# Fitting a helical minibinder to a VapC toxin

The target, a VapC family toxin from Burkholderiales, presents a site where oily side chains mingle with charges and exposed backbone. A binder must cover the nonpolar surface without burying polar groups that have no partner. All structures here are computed, as is every verdict on whether an edit helps, harms or preserves binding.

Target sequence: MYLLDTNVISELTKPTPSPAVLNWFDATPAQQIYISSVTLCEVEFGLALMPAGKRRDALLASTRELVREDFEGRCLNLDANCATAYGQLAASQQQNGHACSTEDAMIAAIALTHRYTLITRNTKDFEGVASLRLLNPWVVLSEHKT

Starting binder: DDDDDDDDELAFFLLFALFFLIRLYRAIQQNNGSEDRYERARRFFQRSFRRFGPRFSRKYLRFYFLLMDSLEEAKERIEQ

Backbone model:
Amino acid sequence: MYLLDTNVISELTKPTPSPAVLNWFDATPAQQIYISSVTLCEVEFGLALMPAGKRRDALLASTRELVREDFEGRCLNLDANCATAYGQLAASQQQNGHACSTEDAMIAAIALTHRYTLITRNTKDFEGVASLRLLNPWVVLSEHKT
Amino acid sequence: DDDDDDDDELAFFLLFALFFLIRLYRAIQQNNGSEDRYERARRFFQRSFRRFGPRFSRKYLRFYFLLMDSLEEAKERIEQ
Repeated sequence: MYLLDTNVISELTKPTPSPAVLNWFDATPAQQIYISSVTLCEVEFGLALMPAGKRRDALLASTRELVREDFEGRCLNLDANCATAYGQLAASQQQNGHACSTEDAMIAAIALTHRYTLITRNTKDFEGVASLRLLNPWVVLSEHKT
Repeated sequence: DDDDDDDDELAFFLLFALFFLIRLYRAIQQNNGSEDRYERARRFFQRSFRRFGPRFSRKYLRFYFLLMDSLEEAKERIEQ
């Protein structure tokens, strides 16, 4: 099972996405791909920043419907069970001088806690984290878990 | 019974389109890189519609058109 970081989503929206990333998504069953509640927070924040009005309200309603109906059971939460993993991971990153956003560290802690493979471009920031499985789809054409 | 395994793939592409739109509006508000992000979003929306449009349910078509309307508003804000 795979957990996407937010920056992988950004690559898929480029005009000319990496062929390796596209091939990974085409080869990977969508049922094995998960998002995190941290990603949903970014979505809700972005929607809240849009101009107020009926269009924003309709987008918000449609987004919440999509998440509830089509992503139920495929969204991993940042909850109290993730706290130890987050604290140890974030402290290790700071002590080793790795530049990692708080959001990226939260998503990595979710992946570590649930034993999911974190899908990220920036595997070097996490190489020292014990038991955290990583996959960089930019450089791995056929490697995925089923 | 309304769920279909093919619909999971479509739902991901709609979520990705929404995510791109949100980041585009943020870039407009920051006056930083919005034209490039608009073109990326526009091409992604067109590619997704070509690939998945024939399979969109009524629910997914409505959401897609809401996203397209918002993308056109974003273009107008960039040009201001």

Each design edits the parent, the best binder so far. Residues belong to the binder unless marked as the target's.

## The first helix and its neighbors

Design 1. What do L15A, L18F, F20Y and F44H do together? L15 rests on target I35 and F71, L18 on target L47 and T63, and F20 on target T13; F44 grazes target L12.

Result: The design ranks far worse, with no reliable pose. Shrinking one nonpolar side chain while enlarging its neighbor may spoil the fit, though no edit is isolated.

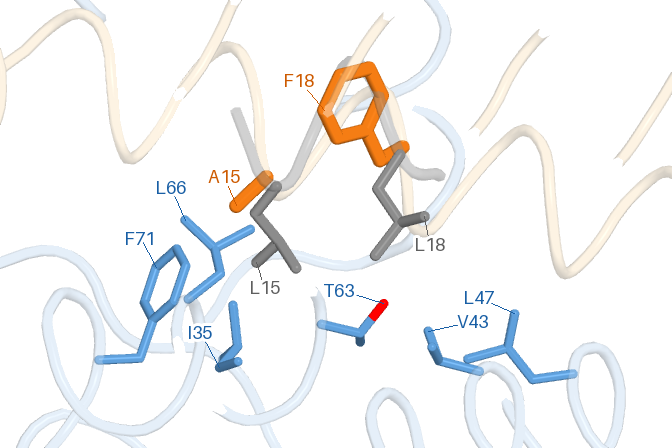
L18F and L15A near target I35, L47 and F71, with old side chains gray, new ones orange and target residues blue. These views use one predicted model apiece and draw its polar contacts as dashes; the text follows the consensus of the predictions, so the two can differ.

Design 2. How do F12V, K59H and D69Q fare? F12 lies against target A30, I33, F71 and R74, K59 pairs with target E69 and D70, and D69 brushes target R55.

Result: A large predicted loss, with the binder's placement uncertain. Reduced nonpolar bulk and forfeited salt bridges are both plausible causes.

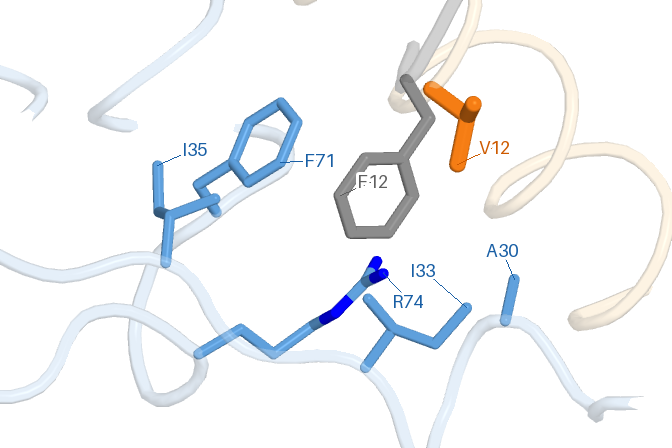
F12V, overlaid on the parent's pose, near target I33, F71 and R74.

Design 3. What about F12I, F16A, L21M and E73G? F12 sits as before, F16 covers target I9, L12 and F25, L21 skims target M50 and L59, and E73 pairs with target R55.

Result: The ranking hardly moves, and the parent stays. I12 meets target F25, I33 and F71, A16 retains target I9 and L12, and D69 takes over the salt bridge. These substitute contacts may offset the lost bulk and charge.

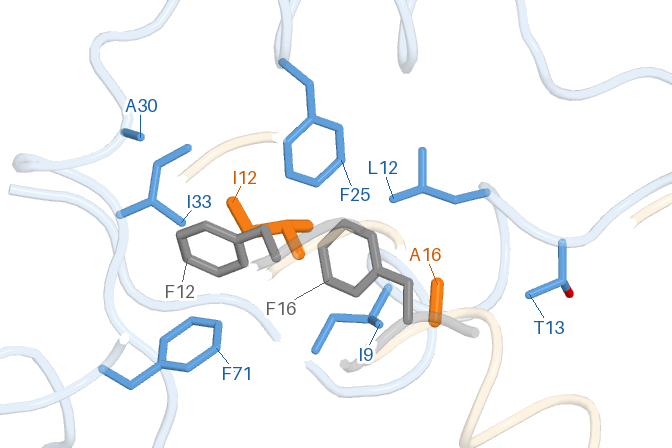
F12I and F16A near target I9, L12, F25 and F71.

Design 4. What follows from E9R alone? E9, on the first helix, only grazes target A30.

Result: The edit is predicted to strengthen binding and carries forward. R9 hydrogen-bonds to the backbone of target F25, D26 and T28. Arginine can donate to carbonyl oxygens that glutamate would repel, which likely explains the gain.

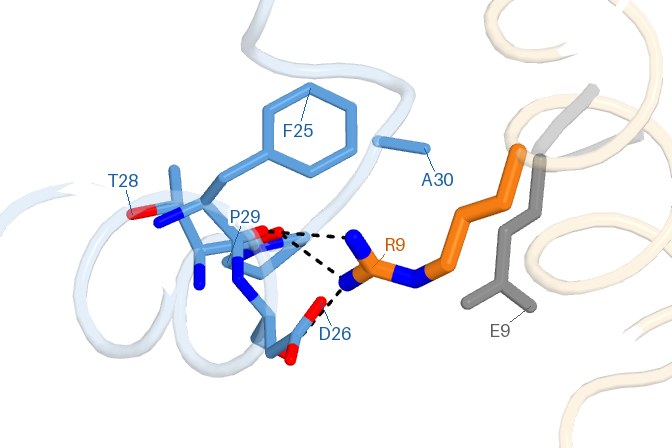
E9R near target F25, D26 and T28.

Design 5. Where do D5E, D8A, L15F and K59R lead? D5 bonds to the backbone of target A30, D8 pairs with target R74, L15 touches target I35 and F71, and K59 pairs with target E69 and D70.

Result: This ranks better and becomes the parent. F15 additionally reaches target T39, L40 and V43, while E5 and A8 settle against target A30 and R59 keeps the bridge to target D70. Fuller nonpolar packing may outweigh the lost salt bridges, but the edits share the credit.

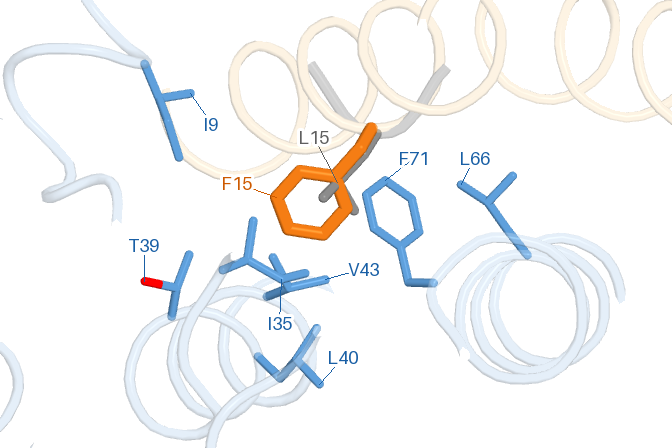
L15F near target I35, T39, L40, V43 and F71.

## Across the three helices

Design 6. What happens with R23Y, R26K, F63Y and D69W? R23 bonds to target S10, both arginines pair with target E42, F63 covers target L59, S62, T63 and L66, and D69 touches target R55.

Result: Predicted binding weakens sharply, and no dependable pose emerges. Disturbed charge pairing or added bulk could be responsible.

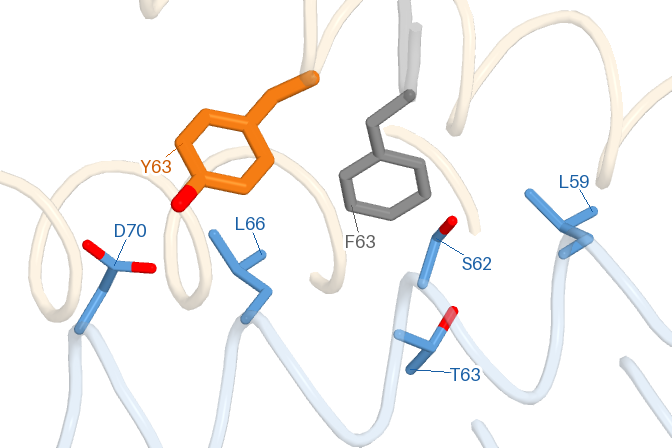
F63Y, overlaid on the parent's pose, near target L59, T63 and L66.

Design 7. How does the parent respond to A8F, F16Y and R47Q? A8 touches target A30, F16 nestles among target L4, I9, L12 and F25, and R47 bonds to the backbone of target K14 and P15.

Result: It ranks worse. F8 adds contact with target F71 and R74, but Y16 loses target L4, Q47 disengages, and E5 loses its backbone bond. The hydroxyl of Y16 may suit its oily surroundings poorly.

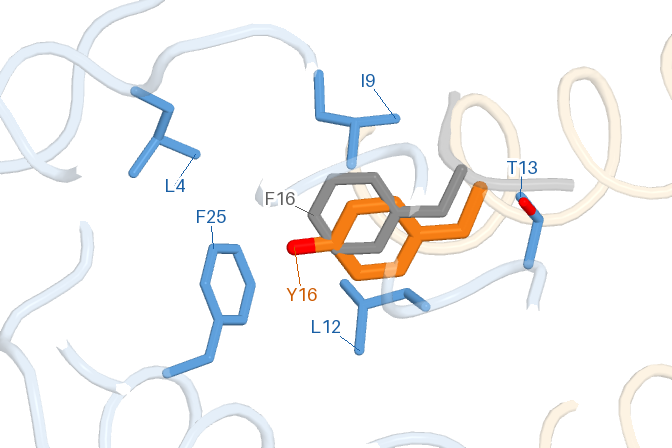
F16Y near target L4, I9, L12 and F25.

Design 8. What does R43D do? R43, on the second helix, has no lasting target partner.

Result: Predicted binding is essentially unchanged, so the parent stands. D43 only skims target P15, probably too remote for the charge reversal to matter.

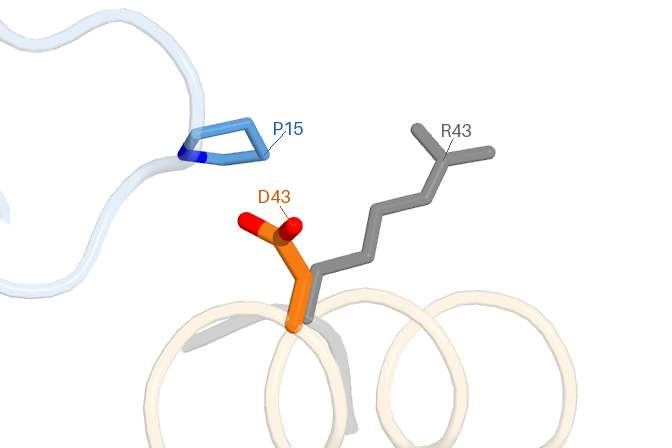
R43D near target P15.

Design 9. What comes of R47V, R59N and F63E? R47 holds the backbone of target K14 and P15, R59 pairs with target D70, and F63 spans target L59 through L66.

Result: The predicted loss is large. V47 and N59 give up those polar links. E63 bonds to target S62 and T63 but abandons target L59 and L66, and placing a charge beside leucines is probably costly.

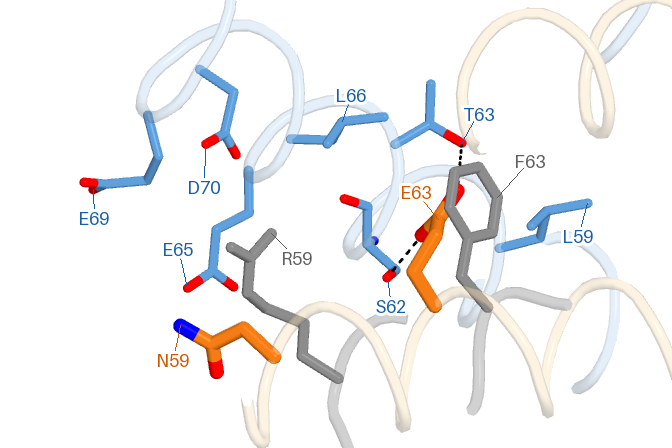
F63E and R59N near target L59, T63, L66 and D70.

Design 10. How do A8I, R47Q, R62Y and F63V compare? A8 meets target A30, R47 the backbone of target K14 and P15, and F63 the patch around target L59; R62 brushes target A58 and S62.

Result: They rank far worse, leaving the pose unresolved. Valine may be too short to replace the ring, though the other edits could contribute.

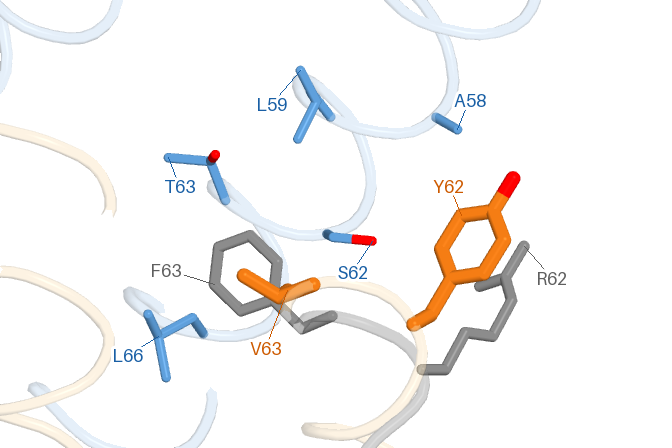
F63V and R62Y near target A58, L59 and L66.

Design 11. What is the effect of E5N, F19L, F44M and E73A? E5 touches target P29 and A30, F19 target T6, I9, T39 and E42, and F44 target T13; E73 pairs with target R55.

Result: The set is predicted to weaken binding. L19 loses target I9 and T39, and A73 cannot form the salt bridge. M44 reaches target K14 and P15, apparently without compensating.

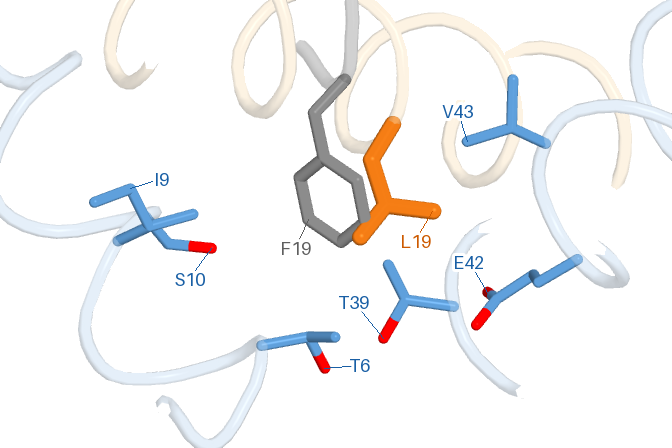
F19L near target T6, I9, T39 and E42.

## Around the helical face and its rim

Design 12. What do Y25W, R26Y, S70W and R77E bring? Y25 rests on target M50 and P51, R26 on target E42 and F45, and R77 on target P51; S70 grazes target M50, R55 and L59.

Result: A steep predicted loss, without a trustworthy pose. Several larger rings may crowd this end of the site.

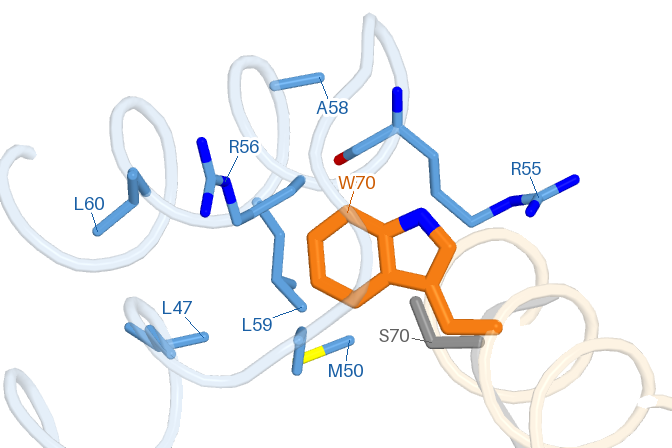
S70W, overlaid on the parent's pose, near target M50, R55 and L59.

Design 13. What about R23N, R47Y and F63Y? R23 bonds to target S10 and E42, R47 to the backbone of target K14 and P15, and F63 covers the patch around target L59.

Result: The design ranks about level with the parent, which stays. N23 and Y47 disengage, while Y63 preserves the ring's packing and hydrogen-bonds to target T63, perhaps compensating. F63Y alone is therefore unlikely to explain design 6.

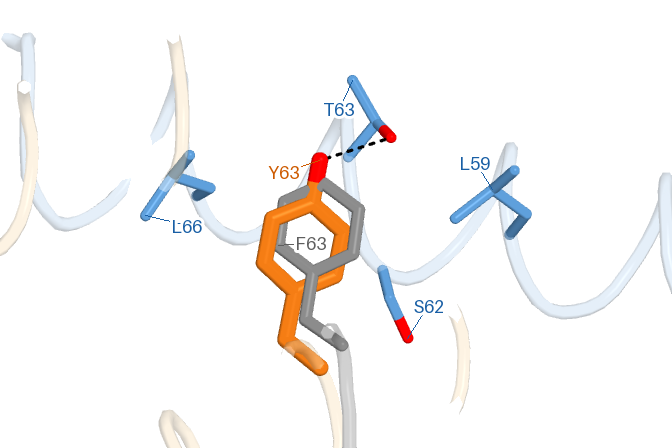
F63Y near target L59, S62, T63 and L66.

Design 14. How do F12I, I22A and R26K fare? F12 touches target F25, A30, I33 and F71, and I22 target E42, V43, G46 and L47; R26 pairs with target E42 and leans on target F45.

Result: A predicted gain makes this the parent. Each new residue touches less, and K26 loses the salt bridge, but F19 gains target V43 and F20 gains target I9. Smaller side chains may let the helix seat better, though the contacts leave the cause unclear.

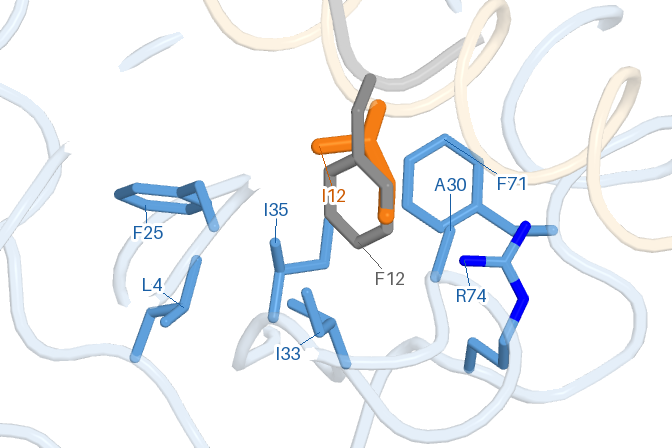
F12I near target A30, I33 and F71.

Design 15. What follows from D7S, R47K, L61Q and E73L? D7 and L61 lack steady partners, R47 bonds to the backbone of target L12, K14 and P15, and E73 touches target P51 and R55.

Result: This ranks worse. L73 keeps its neighbors, but K47 merely brushes target P15. Lysine may fail to span the carbonyls that arginine reaches, though design 13 tolerated losing R47.

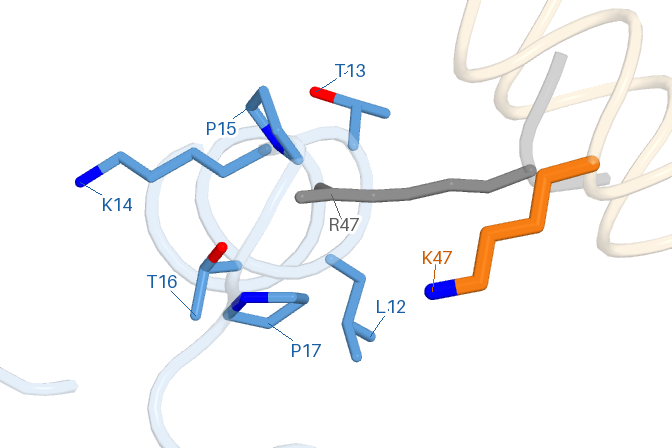
R47K near target L12, K14 and P15.

Design 16. What do D1R, F20V, S70D and E73Q do? D1 skims target Q31, F20 covers target I9, S10 and T13, S70 grazes target M50, R55 and L59, and E73 touches target P51 and R55.

Result: Binding is predicted to weaken. D70 pairs with target R55, but V20 retains only target T13, Q73 loses target P51, and R23 releases target S10. The lost packing may outweigh the new charge pairing.

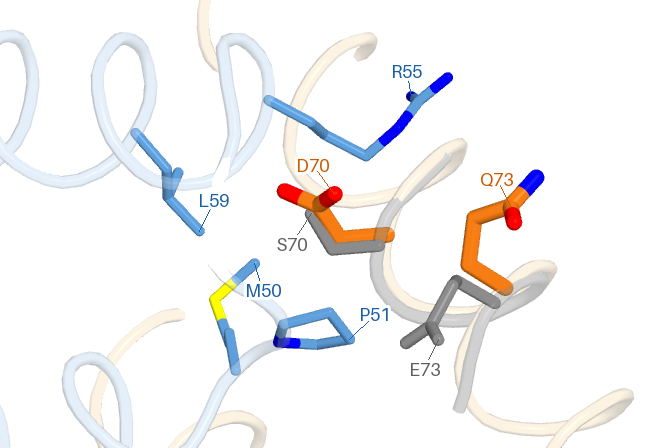
S70D and E73Q near target M50, P51, R55 and L59.

## The whole interface

Design 14 is best overall, ranking far better than the start with a confidently predicted interface. It carries D5E, D8A, E9R, F12I, L15F, I22A, R26K and K59R.

Final binder: DDDDEDDARLAIFLFFALFFLARLYKAIQQNNGSEDRYERARRFFQRSFRRFGPRFSRRYLRFYFLLMDSLEEAKERIEQ

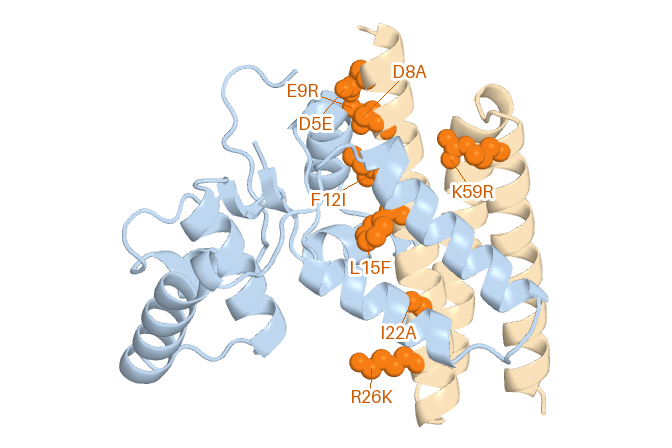
The final complex, with the target pale blue, the binder pale orange and side chains that differ from the start as orange spheres.

The predictions favor a nonpolar first-helix face, with rings at 15, 19 and 20 covering target I35, V43, F71, I9 and T13. Position 12 accepts isoleucine, and 22 can be as small as alanine. On the third helix, position 63 appears to want a ring against target L59 and L66.

Around this core, arginine at 9 facing the target backbone has the clearest support. R23 beside target E42, R47 at the loop around target P15, and R59 beside target D70 supply further polar links, although the first two can be traded away.

The predictions discourage a charged or small residue at 63, smaller side chains at 15, 19 or 20, and added bulk near target M50 and R55. These cautions come from grouped edits, so each remains an inference.